# Side-chain replacements in a minibinder against SsgA

The target is the sporulation and cell division protein SsgA.

Target sequence: MKHTVVERELELRLVLSPERSVPVPAKLGYRSDDPYAVHITFHINSDRPVHWTFARELLVEGVFRPCGHGDVRVWPTKVKGRSVVLMALSSPDGDALLEAPAPQVSAWLERTLRVVPPGAEFDQLRIDDGLAELLAR

Starting binder sequence: SKEKLEKAKEFYKENPDDPEKFGELFKELFEEIAEEYEEEGGENAVAIAFLKLLRIFVTFAEENGASDEEIDKIFAAVLKAMNSAQ

Co-folded model of the target and the binder:
């Protein structure tokens, strides 16, 4: 079975204070052979891209209501009239707050959900290899 | 790495009109930190380090009187340095 990749380039914003943010070019990524995870690549250069990986479920819920898992919290809000998804990334050395444009995140996320529906992630991993092999015996 | 961060801060204080060099200092420092974090903490730790370092650089410039236009130039210079040929 072939693997499907769903990507979207967009501009995130790194929040510095309530009144100031800076743009950070990024790419959202999803692969059907890693169906539980989403990836944010901060598009820095071709030689050393910067990657962040976390659970897709966090975005599925976080675009609608506050949601947290481990070091990542996600919630919807508005900033100066724009609908955004906030992502708080925490570590022992501090944290970072990112804004993502909600329409673009939601559209990309919906595409990932068409490729592997919620609740089908386990079946995607197993049906590709295990059940078909078993039945062919 | 602490030493290079303090060097970059001191450079900015002395040369606030040279954002391109400030951006090059960011890249140099980030690459050093990224190697350490990748060996010990993996890609998520590297991503946090990048965002945190970016915040530190821009916040330091703001605290030293950088205007919004000057901060935009610093950010553009950081992106240019990070995307330049290796």
């Amino acid at each position: 079975m072939k693997h499907t990749v769903v990507e979207r380039e967009l501009e995130l914003r790194l929040v510095l204070s309530p009144e100031r943010s800076v743009p950070v070019p990024a790419k959202l990524g999803y692969r059907s052979d890693d169906p539980y995870a989403v990836h944010i690549t901060f598009h820095i250069n071709s030689d050393r891209p910067v990657h962040w990986t976390f659970a897709r479920e966090l975005l599925v819920e976080g675009v609608f209501r506050p949601c947290g898992h481990g070091d990542v919290r996600v919630w919807p809000t508005k900033v100066k009239g724009r609908s955004v998804v906030l992502m708080a990334l925490s570590s022992p050395d501090g944290d970072a707050l990112l804004e993502a444009p909600a329409p673009q995140v939601s559209a990309w996320l919906e595409r990932t959900l068409r490729v592997v529906p919620p609740g089908a992630e386990f079946d995607q991993l197993r049906i590709d290899d295990g059940l078909a092999e078993l039945l062919a015996r | 790495s602490k030493e290079k961060l303090e060097k970059a801060k001191e450079f900015y204080k002395e040369n606030p009109d040279d954002p391109e060099k400030f951006g090059e200092l960011f890249k140099e420092l980030f690459e050093e930190i990224a190697e350490e974090y990748e060996e010990e903490g993996g890609e998520n730790a590297v991503a946090i380090a990048f965002l945190k370092l970016l915040r530190i650089f821009v916040t330091f410039a703001e605290e030293n009187g950088a205007s919004d236009e000057e901060i935009d130039k610093i950010f553009a210079a950081v992106l240019k340095a990070m995307n330049s040929a290796q």

All structures and binding effects described here are computed predictions, not measurements.

## Binder helices 2 and 3

In the K52V/R55K/T59S mutant, predicted recognition of the target is improved over the starting design. On binder helix 3, Val52 lies against target Gly94 and Asp95, whereas Lys52 met Asp93. Binder Lys55 keeps the arginine's contact with target Leu16, which Ser59 now grazes. Compact valine may fit this strand better, but no replacement is isolated. This mutant becomes the working design.

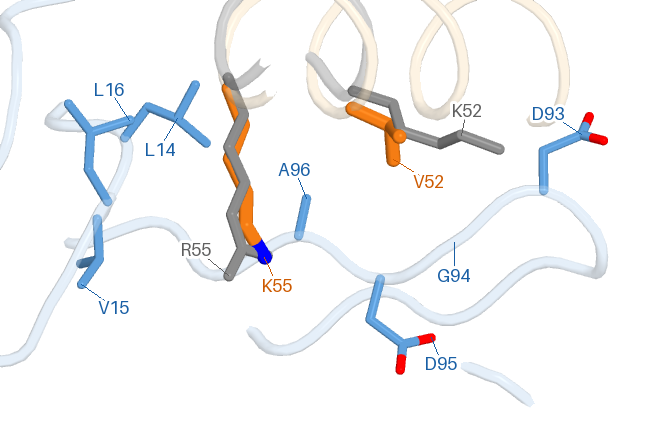
K52V and R55K near target Leu16 and Asp93 to Ala96, with old side chains gray, new ones orange and target residues blue. In every panel, a dashed line is a polar contact in that particular model; only those that persist from model to model count as bonds in the text.

Given E38R, the mutant is expected to equal the working design in binding. On binder helix 2, a salt bridge to target Arg48 gives way to neighboring positive charges, suggesting that this bridge contributes little. Glu38 stays.

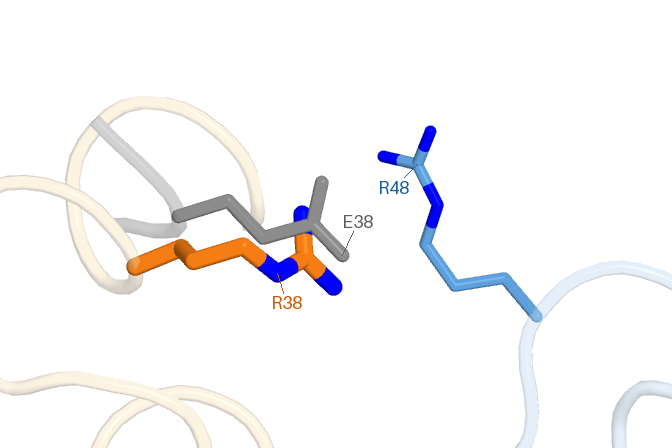
E38R beside target Arg48.

As a result of I48L, predicted affinity is neither gained nor lost. Binder Ile48, on helix 3, rests against target Trp52, Leu89 and Ser91; leucine, similarly sized and nonpolar, trades Trp52 for Ser90. The working design is unchanged.

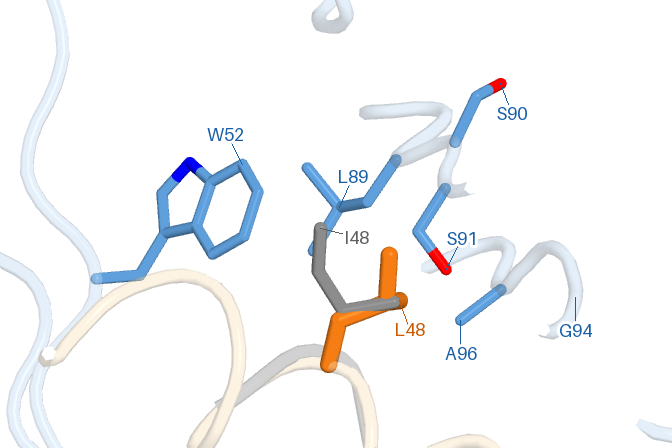
I48L near target Trp52, Leu89, Ser90 and Ser91.

## Binder helix 4 and the nonpolar center

Upon I71V, M82L and N83M in binder helix 4, the complex is predicted to form less readily. Val71 still meets target Arg20, and Leu82 still meets target Ile44 and Asn45. Met83 contacts target Ile44 but cannot reproduce asparagine's side-chain hydrogen bond to the Ser46 backbone. Because new hydrogen bonds and salt bridges also appear, the contacts do not clearly explain the decline. The mutant is set aside.

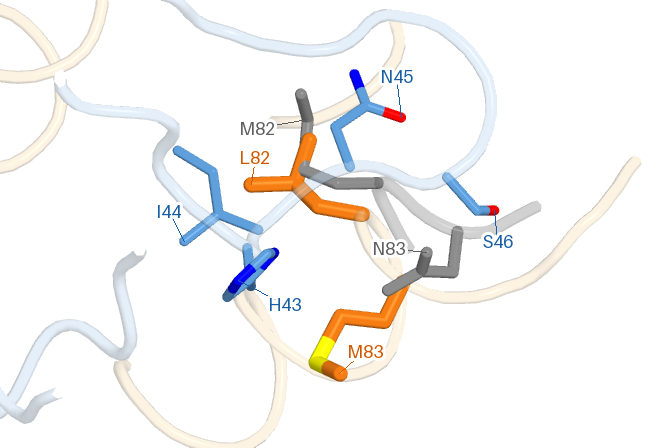
M82L and N83M along target His43 to Ser46.

The binder is changed by F30Y, L51M and S59I. What follows for modelled binding is impairment, and none is kept. Binder Leu51, on helix 3, sits among target Leu14, Phe42, Ala96 and Leu98, while methionine loses Ala96 and Leu98. Binder Tyr30 only skims target Arg48 and Val50, where phenylalanine sat closely, and Ile59 remains marginal at target Leu16. Branched leucine may fill the hydrophobic patch better, although the effects are not separated.

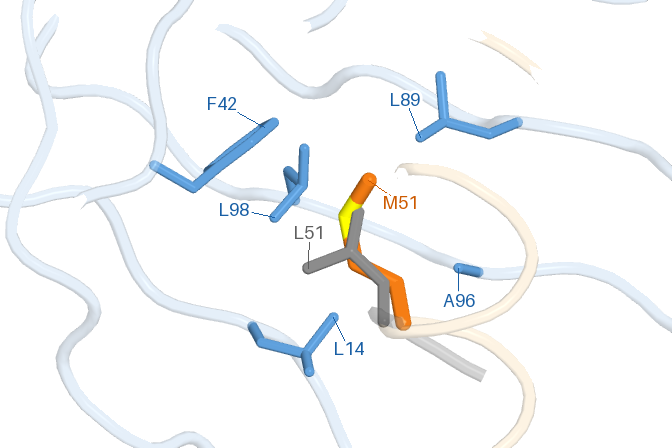
L51M among target Leu14, Phe42, Ala96 and Leu98.

In the G23A/I48L/K55A mutant, predicted recognition is poorer than in the working design, which is retained. Binder position 23, on helix 2, makes no lasting target contact, and Leu48 preserves isoleucine's partners. Binder Ala55 scarcely reaches target Leu16, against which lysine lay. Since I48L alone is neutral, losing lysine's long chain is a plausible cause, though G23A may contribute.

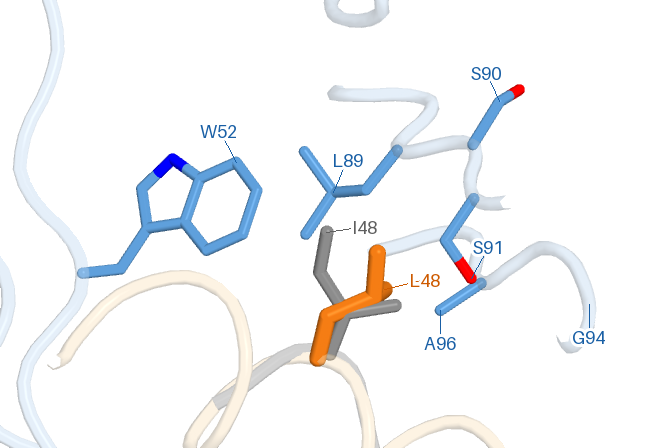
I48L beside target Trp52, Leu89 and Ser91.

## The target surface from Arg48 to Thr53

Given E43Q, the mutant is expected to match the working design in binding. Either side chain on binder helix 3 leans against target His51, so the charge appears unnecessary. Glu43 stays.

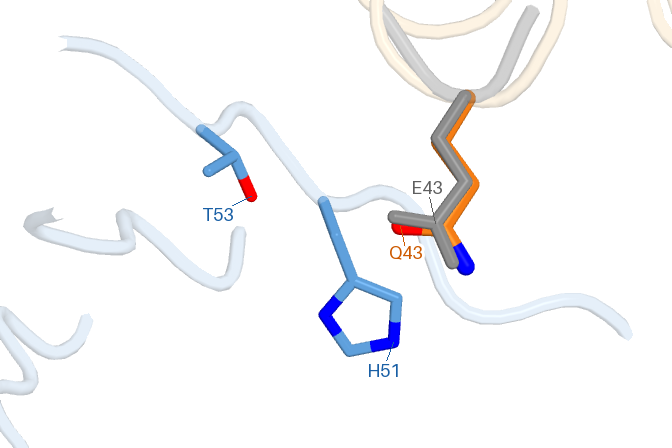
E43Q near target His51 and Thr53.

As a result of F30L, E35D and D68G, some predicted affinity is lost. On binder helix 2, the smaller Leu30 leaves target Arg48 and only brushes Val50, while Asp35 gains a salt bridge to Arg48. On helix 4, Gly68 forfeits aspartate's salt bridge to target Arg20. Reduced packing, the missing bridge or glycine's low helix propensity could each contribute. None is adopted.

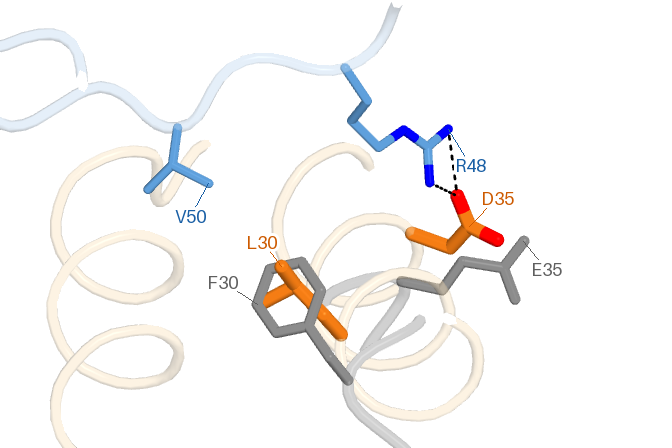
F30L and E35D near target Arg48 and Val50.

Upon N44I, A47Q and F50T in binder helix 3, the complex is predicted to form far less readily. In the working design, binder Asn44 hydrogen-bonds to the target Thr53 backbone, Asn44 and Ala47 sit against target Trp52, and Phe50 covers target Ile44. The mutant cannot be placed reliably on the target, so its contacts are unknown, and it is discarded. Isoleucine lacks the bonding amide, glutamine may crowd the tryptophan, and threonine offers less nonpolar surface.

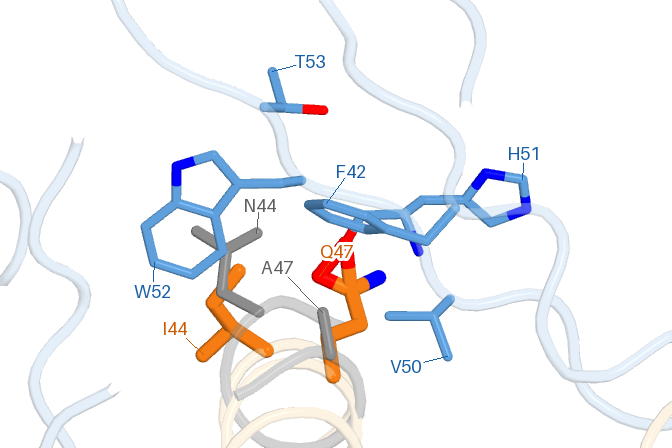
A47Q and N44I with target Phe42, Trp52 and Thr53.

## Around target Pro23, Asp93 and Arg20

The binder is changed by F75H. What follows for predicted binding is a large enhancement. On binder helix 4, Phe75 contacts target Pro23; histidine keeps that contact, adds Val22 and hydrogen-bonds to the Pro23 backbone. A ring that both packs and satisfies a strand's polar backbone probably explains the gain, which comes despite lost contacts at target Ile44 to Ser46. His75 enters the working design.

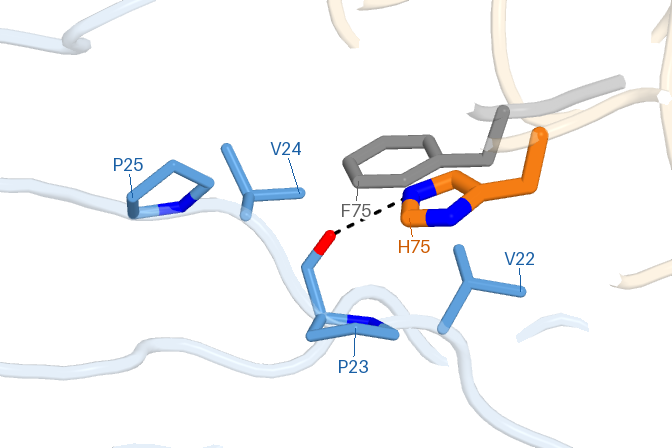
F75H beside target Val22 to Pro25.

In the Y37K/I48L/E62I mutant, computed recognition is improved over the working design. On binder helix 2, Lys37 makes a salt bridge to target Asp93 in place of tyrosine's hydrogen bond. Binder Leu48 adds target Trp52 and Ser90 to its partners, and Ile62, on helix 3, stays against target Arg20 without glutamate's salt bridge. I48L was neutral earlier, which hints at the other replacements, but the background differs. All three are carried forward.

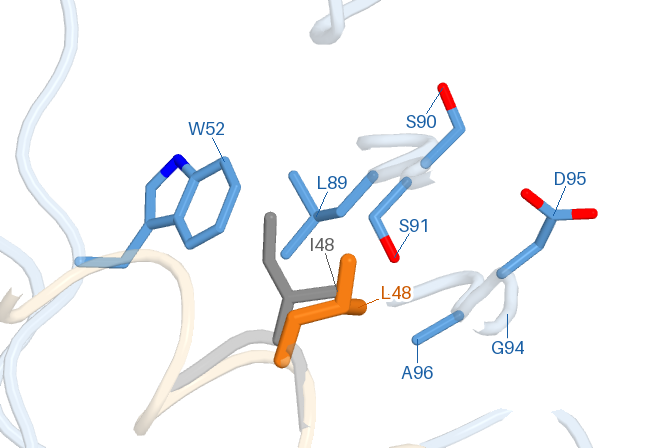
I48L with target Trp52 and Leu89 to Ser91.

Given K55N, I62D and L79H, the mutant is expected to fall short of the working design in binding. Binder Asn55 still meets target Leu16 but loses lysine's hydrogen bond to the Asp95 backbone. Binder Asp62 restores a salt bridge to target Arg20, and His79, on helix 4, is as peripheral as leucine. Shortening position 55 may again be costly, though it is not tested alone. The mutant is dropped.

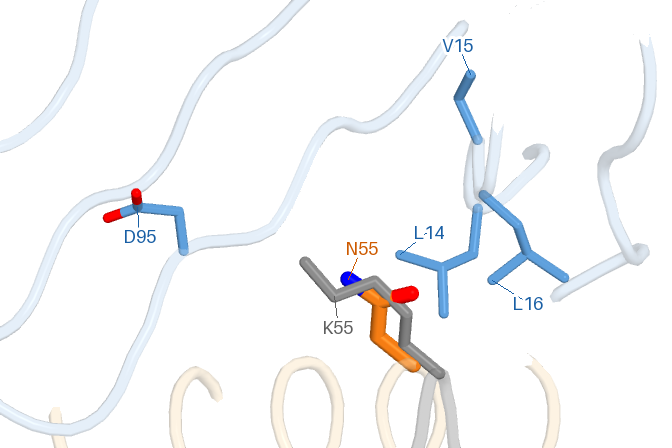
K55N near target Leu16 and Asp95.

## Around target Arg48 and Leu14

As a result of F30Y, E38R and N83S, modelled affinity is essentially unchanged. Binder Tyr30 leaves target Arg48 for a glancing contact with Val50, and Arg38 replaces a salt bridge with like charges. Binder Ser83 loses asparagine's hydrogen bonds to the backbone of target His43 and Asn45. The contacts do not explain this tolerance, and the working design stands.

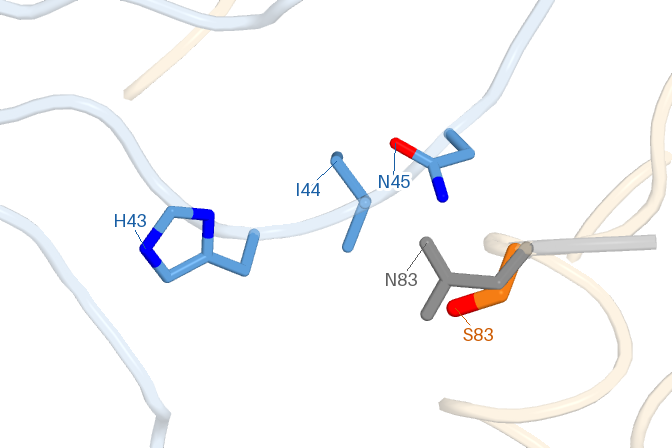
N83S beside target His43, Ile44 and Asn45.

Upon E38R alone, the complex is predicted to form as readily as before. Target Arg48 loses its salt bridges to binder positions 31 and 38 and its contacts with binder Phe30 and Ala34, while binder Val46 gains target Val50. This flexible loop arginine again appears to be a minor anchor. Glu38 is retained.

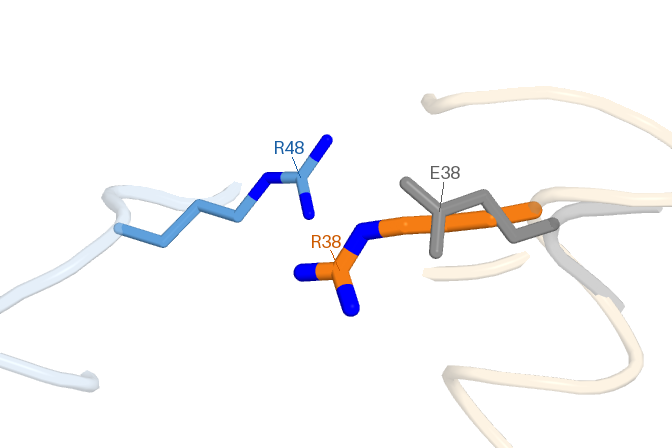
E38R with target Arg48.

The binder is changed by V46F, L54F and V58M, all on helix 3. What follows for predicted binding is severe impairment. Phe46 reaches target Arg48 and Val50, where valine hardly met Val50; Phe54 adds target Val24 to Leu14; and Met58 remains on target Leu16. Several helix 2 contacts with target Arg48 disappear. The combined bulk may disturb how the helices sit, and the mutant is rejected.

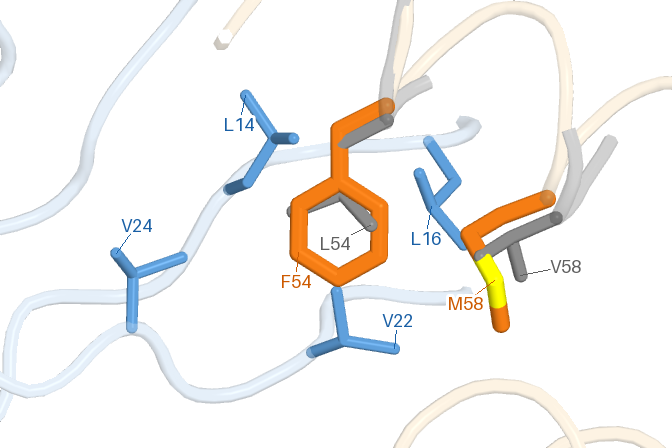
L54F and V58M near target Leu14, Leu16, Val22 and Val24.

## The binder's periphery

In the Q86N mutant, predicted recognition equals that of the working design. The binder's terminal Gln86 has no persistent partner, and asparagine only brushes target Asp47, consistent with a minor role. Gln86 stays.

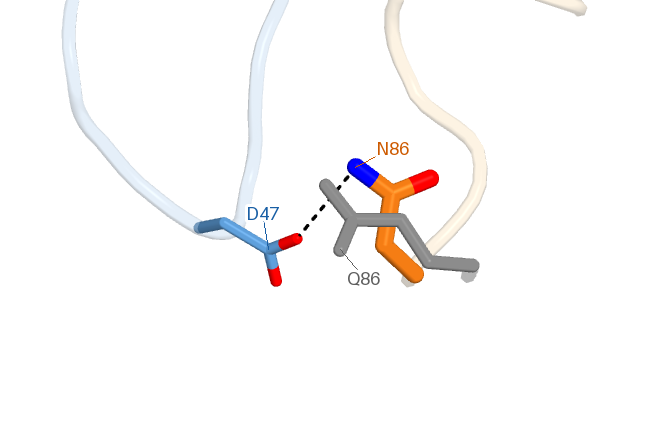
Q86N near target Asp47.

Given L29V, the mutant is expected to bind as well as the working design. Neither side chain on binder helix 2 steadily engages the target, which probably explains the tolerance. Leu29 stays.

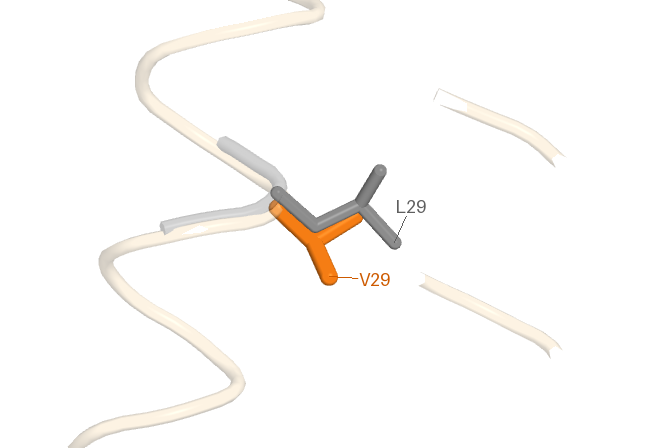
L29V, with no target residue close enough to be drawn.

As a result of N83M, computed affinity is neither gained nor lost. Binder Met83 keeps contact with target Ile44 but gives up the hydrogen bonds to the His43 and Asn45 backbone, which again seem dispensable. This also suggests that I71V or M82L drove the earlier helix 4 decline, although the background differs. Asn83 stays.

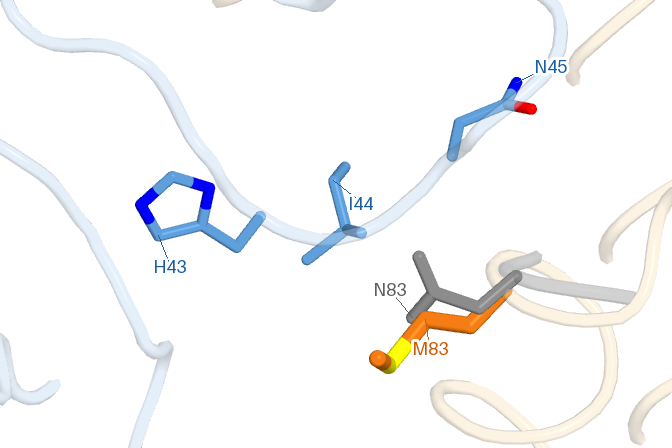
N83M beside target His43, Ile44 and Asn45.

## The whole interface

The best design carries Y37K, I48L, K52V, R55K, T59S, E62I and F75H. It is predicted to bind far better than the starting design, with a confidently modelled interface.

Final binder sequence: SKEKLEKAKEFYKENPDDPEKFGELFKELFEEIAEEKEEEGGENAVALAFLVLLKIFVSFAIENGASDEEIDKIHAAVLKAMNSAQ

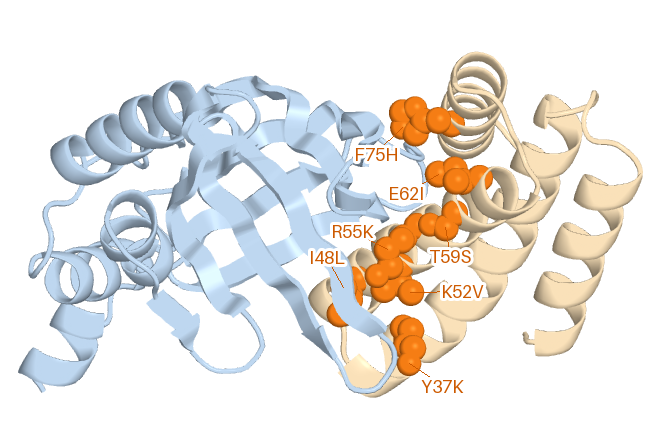
The final complex, with the target pale blue, the binder pale orange and side chains that differ from the start as orange spheres.

The predictions favor a binder whose helix 3 lays moderately sized nonpolar side chains on the SsgA strands: Leu48 near target Trp52 and Leu89, Leu51 among target Leu14, Phe42, Ala96 and Leu98, Val52 at target Gly94, and Leu54 and Val58 on target Leu14 and Leu16. They also favor keeping the binder's hydrogen-bonding Asn44, small Ala47 and aromatic Phe50. These preferences rest mostly on grouped replacements.

Around that center, the predictions favor polar groups that reach the target backbone. Binder His75 at target Pro23 is the best-supported choice, with less direct support for a long Lys55 at target Asp95. A salt bridge from binder Lys37 to target Asp93 may also help. Binder positions 29, 38, 43, 83 and 86 tolerate the changes tried. The predictions disfavor enlarging binder positions 46, 54 and 58 together and, more tentatively, shortening Lys55, placing methionine at 51 or placing glycine at 68.